Q: The target is a bacterial 6,7-dimethyl-8-ribityllumazine synthase: MKTENLDINLFQDDYSKKKIVIIDTHWNSEIIKPMVKDCKETLEEYKANVHVLSVPGAYEIPYIVGKYLKYERPYFDAIITMGAIIRGETPHFEIISQSISDSILQANMRGKIPIIFGVLTTNSADQARERASYKGKELALSTLSVLDIVFDG

The starting nanobody, numbered sequentially along its chain, is: EVQLLESGGGEVQPGGSLRLSCAASGFTFSSNLMSWYRQAPGKQREWVSVITTDGSTNYAESVKGRFTISRDNAKNTLYLQMSSLRAEDTAVYYCTSGPSYLGLAFDGEQYWGQGTLVTVKP

A: All structures and binding outcomes discussed here are computed predictions rather than measurements.

Q: The first design is D107W. In the binder's CDR3, D107 rests against target R131 and forms salt bridges with it and target K135. What does tryptophan do?

A: It is predicted to weaken binding, so the starting nanobody remains the reference, the design to beat. The variant cannot be placed reliably, but losing a negative charge beside two basic side chains is a plausible cause.

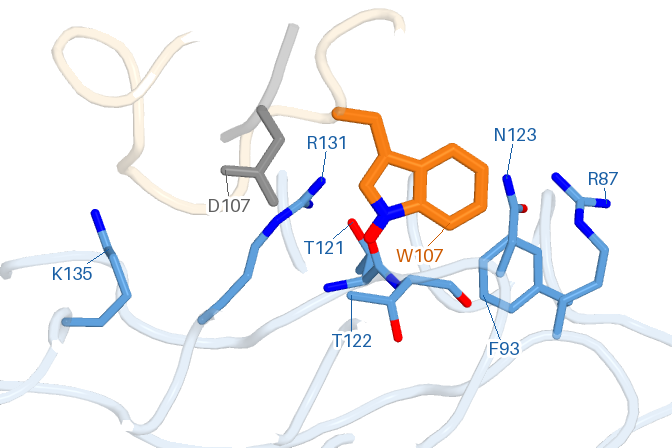
D107W near target R131 and K135, with the old side chain gray, the new one orange and target residues blue. In every panel, a dashed line is a polar contact in that particular model; a bond that most other predictions lack is treated as absent in the text.

Q: What about D54K in CDR2, where the aspartate has no consistent contact with the target?

A: This design is far less likely to bind, by the model, and D54 stays. No trustworthy binding geometry emerges, and the contacts do not explain why the charge reversal costs so much.

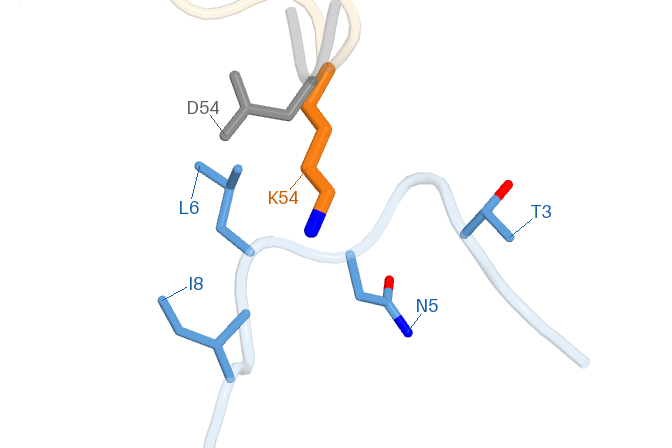
D54K laid onto the reference's pose, with target T3, N5, L6 and I8.

Q: In CDR3, L104 lies against target I116 and L139 and has a backbone hydrogen bond with target K135. How does L104I fare?

A: It is predicted to be tolerated, with no gain, so leucine stays. Isoleucine keeps the hydrogen bond but loses the hydrophobic packing, which suggests that this packing contributes little.

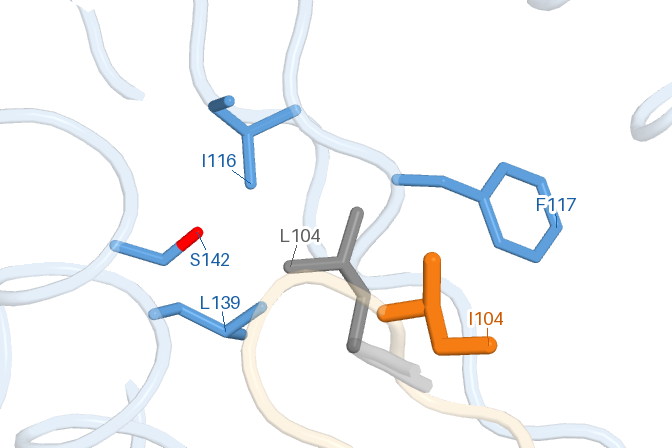
L104I with target I116, F117, L139 and S142.

Q: G98, also in CDR3, only grazes target E130. What happens with G98Y?

A: The substitution is expected to enhance affinity, and this design becomes the reference. Tyrosine hydrogen-bonds to target E130 and Y134 and packs against both, as well as target R131. The nanobody shifts, with binder P99 leaving target R131 and binder L104 leaving target I116. The new hold on the target helix probably outweighs those losses.

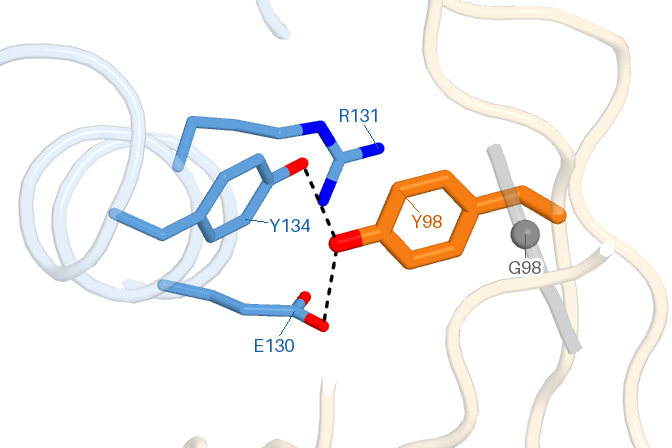
G98Y with target E130, R131 and Y134.

Q: Further along CDR3, L102 touches target L6 and E138. What is the effect of L102P?

A: It is predicted to strengthen binding and joins G98Y in the reference. Proline contacts target T3, while binder A105 gains a main-chain hydrogen bond with target F117 and packing against target V119. Proline restricts the backbone, so it may favor a loop shape that seats A105 along the target strand.

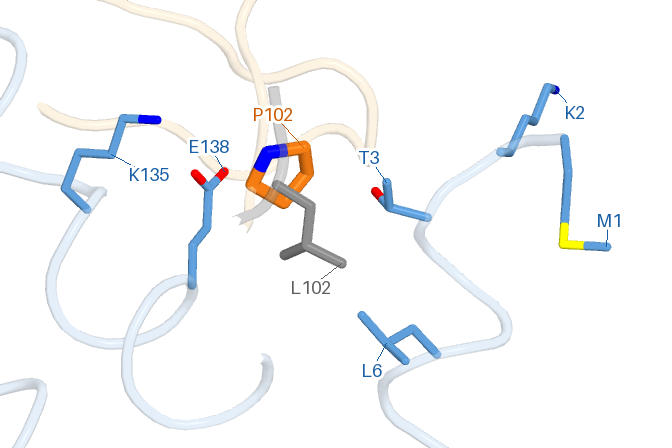
L102P with target T3, L6, K135 and E138.

Q: And if that proline, now against target T3, is replaced in P102H?

A: Histidine is expected to reduce affinity, so proline is retained. The new side chain reaches target L6 and I8. Leucine also touched target L6, so the conformational restraint of proline may matter more than contact with that patch.

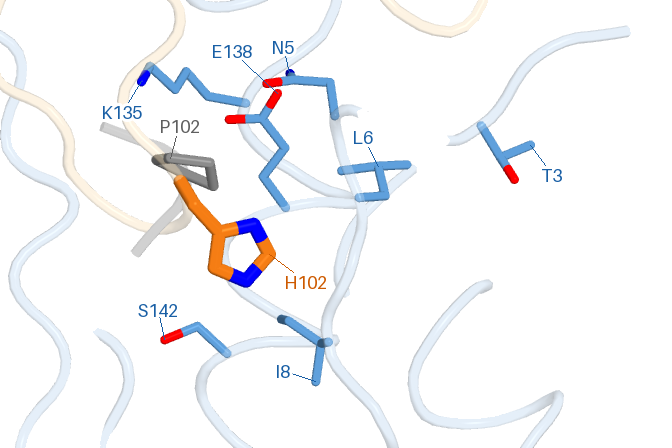
P102H with target T3, L6 and I8.

Q: In the reference, binder Y98 hydrogen-bonds to target E130 and Y134 and leans on target E130 and R131. What does Y98G do?

A: Returning to glycine is predicted to be severely damaging, and tyrosine stays. Glycine makes no lasting contact. Binder Y37 also loses its packing on target Q127, and binder Q110 its hydrogen bond to target R131, so a side chain at 98 seems to steady the surrounding interface too.

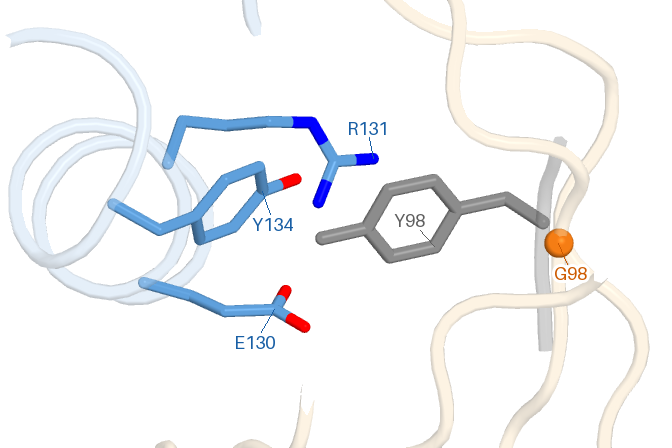
Y98G with target E130, R131 and Y134.

Q: How does Y98R compare, replacing the same tyrosine against target E130, R131 and Y134?

A: Predicted affinity is essentially unchanged, and the reference keeps tyrosine. Arginine forms a salt bridge with target E130, hydrogen-bonds to target Y134 and packs against target R131, bringing like charges together. Binder D107 gains a salt bridge with target K135, though it and binder A105 each lose some packing. Either long, hydrogen-bonding side chain can apparently fill the space that glycine leaves empty.

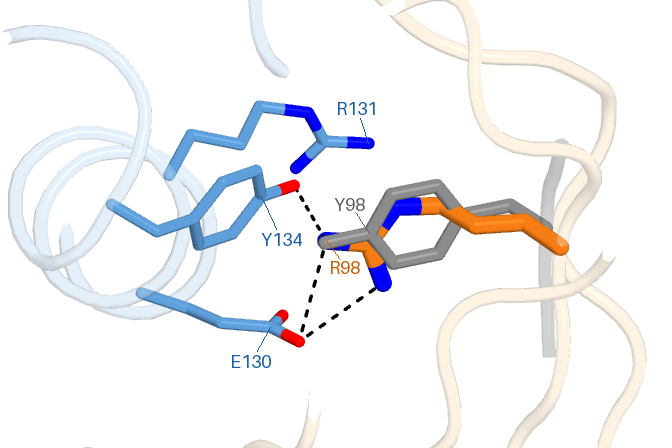
Y98R with target E130, R131 and Y134.

Q: G103 in CDR3 just brushes target I116, L139 and S142. What comes of G103K?

A: By the model, this design is less likely to bind, so it is set aside. Lysine touches target I8, and binder Y98 gains packing on target Y134. However, binder A105 loses its main-chain bond to target F117 and its contact with target G118 and V119. Glycine's small size or flexibility probably lets the loop settle against that strand.

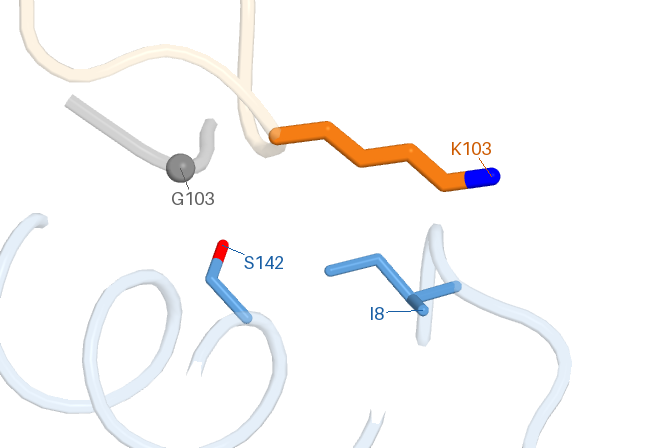
G103K with target I8 and S142.

Q: In CDR1, S35 hydrogen-bonds to target E130. What is the prediction for S35D?

A: It is expected to reduce affinity sharply, and serine is kept. Aspartate presses against target E130, while binder framework residue Y37 loses its hydrogen bond to that glutamate and its packing on target D126 and Q127. Repulsion between neighboring carboxylates is the likely cause.

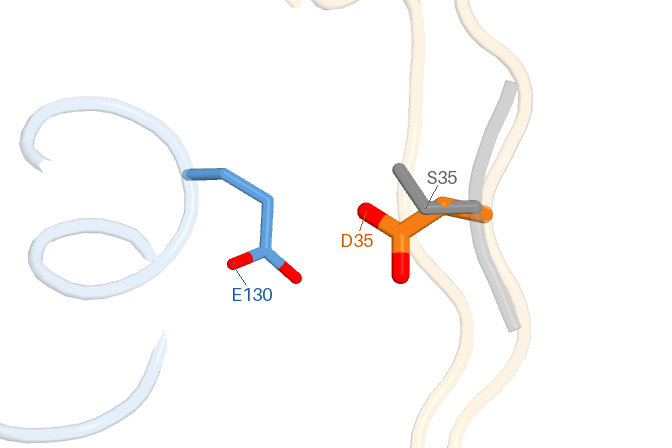
S35D with target E130.

Q: Back in CDR3, S100 has a hydrogen bond with target K135. How does S100R turn out?

A: Weaker binding is predicted, leaving the reference as it is. Arginine lies against target Y134 and forms a salt bridge with target E138, but these apparently do not make up for losing the serine and its bond.

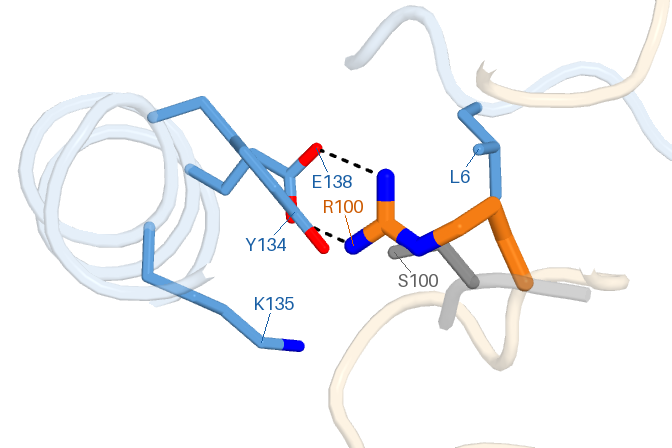
S100R with target Y134, K135 and E138.

Q: S100E puts the opposite charge on that same partner of target K135. What then?

A: This too is predicted to be damaging, so serine stays. Glutamate ends up near the like-charged target E138. Binder Y98 gains a hydrogen bond to target R131, but binder A105 loses its bond to target F117 and its packing on target V119. Since both charges fare worse, the site may prefer a small, neutral polar residue.

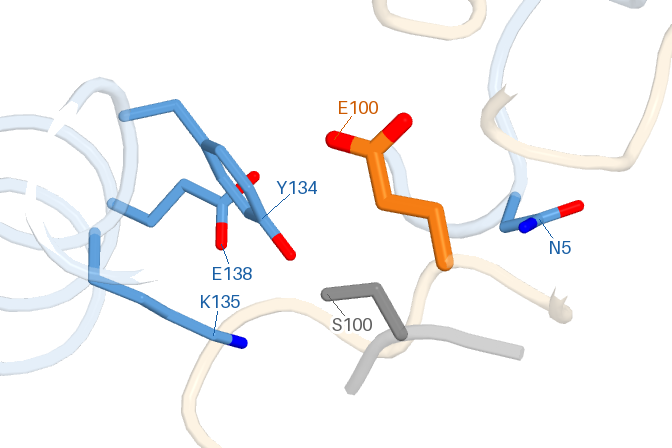
S100E with target Y134, K135 and E138.

Q: Q110 in CDR3 hydrogen-bonds to target Q127 and R131. What does Q110D bring?

A: It is predicted to weaken binding and is not carried forward. Aspartate keeps the bond to target Q127 and makes a salt bridge with target R131, and binder D107 gains polar contacts with target Y134 and K135. Meanwhile, binder Y37 and D107 lose packing on target Q127 and R131, respectively. The shorter side chain may buy its ion pair at the expense of fit.

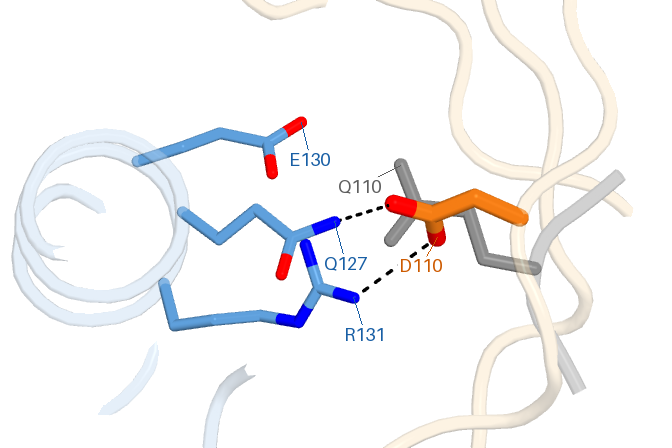
Q110D with target Q127, E130 and R131.

Q: What about S35H, replacing the binder serine that hydrogen-bonds to target E130?

A: The model makes this design much less likely to bind, and the reference stands. Its position on the target is too uncertain to assign contacts. Together with S35D, it suggests a tight site that suits a small hydroxyl better than a larger or acidic group.

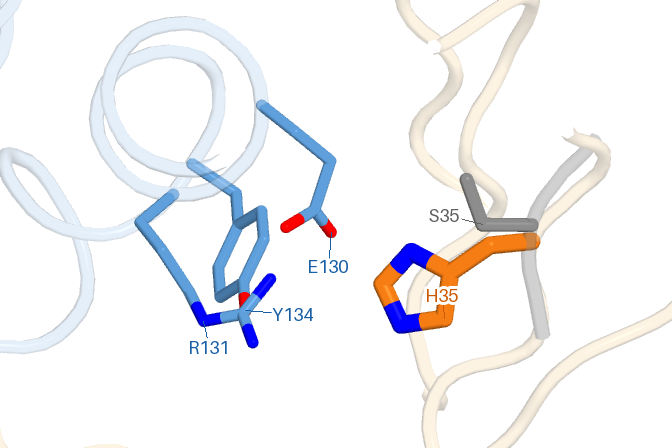
S35H with target E130, R131 and Y134.

Q: L33 in CDR1 sits against target Y134. How does L33V do?

A: It is predicted to be advantageous and enters the reference. Valine still touches target Y134. Binder S100 gains a hydrogen bond to that tyrosine and binder D107 a salt bridge with target K135, while binder Y101 loses a backbone bond to that lysine. The smaller side chain may give CDR3 room to settle.

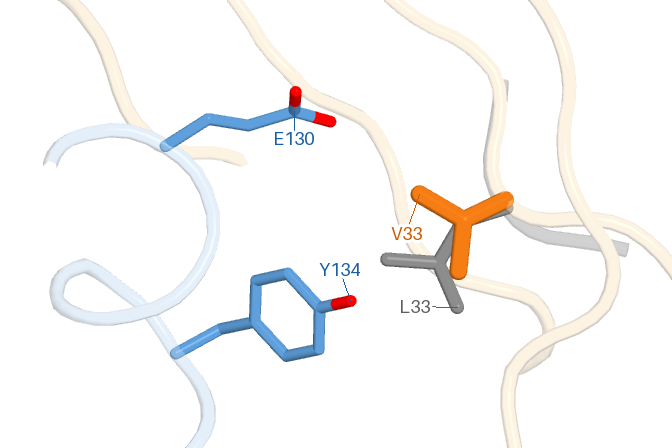
L33V with target E130 and Y134.

Q: Which design ranks highest overall?

A: L33V/G98Y/L102P, which has a confidently modelled interface and is predicted to bind far better than the start. Its sequence is: EVQLLESGGGEVQPGGSLRLSCAASGFTFSSNVMSWYRQAPGKQREWVSVITTDGSTNYAESVKGRFTISRDNAKNTLYLQMSSLRAEDTAVYYCTSYPSYPGLAFDGEQYWGQGTLVTVKP

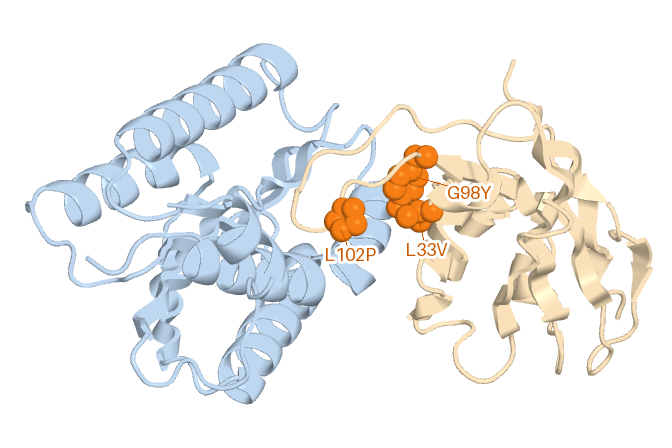
The whole final complex, with the target pale blue, the binder pale orange and the L33V/G98Y/L102P side chains as orange spheres.

Q: What does this target want from a binder?

A: The predictions favor a polar network along the target's helical face from D126 to K135. Target E130 takes hydrogen bonds from binder S35, Y37 and a long side chain at 98, either tyrosine or arginine. Target R131 and K135 suit an acid at binder 107, supported by neutral S100 and Q110. Binder W47 and N58 cover target S133, while binder V50, T52 and a compact hydrophobic residue at 33 surround target Y134.

They also favor a CDR3 that lays A105 and F106 against the target strand at F117, apparently helped by binder P102 and G103, with leucine or isoleucine acceptable at 104. On the binder, they argue most strongly against aspartate or histidine at 35, glycine at 98 and lysine at 54, and also against long charged residues at 100 or 103, histidine at 102, tryptophan at 107 and aspartate at 110. An added salt bridge is not enough by itself to improve predicted binding.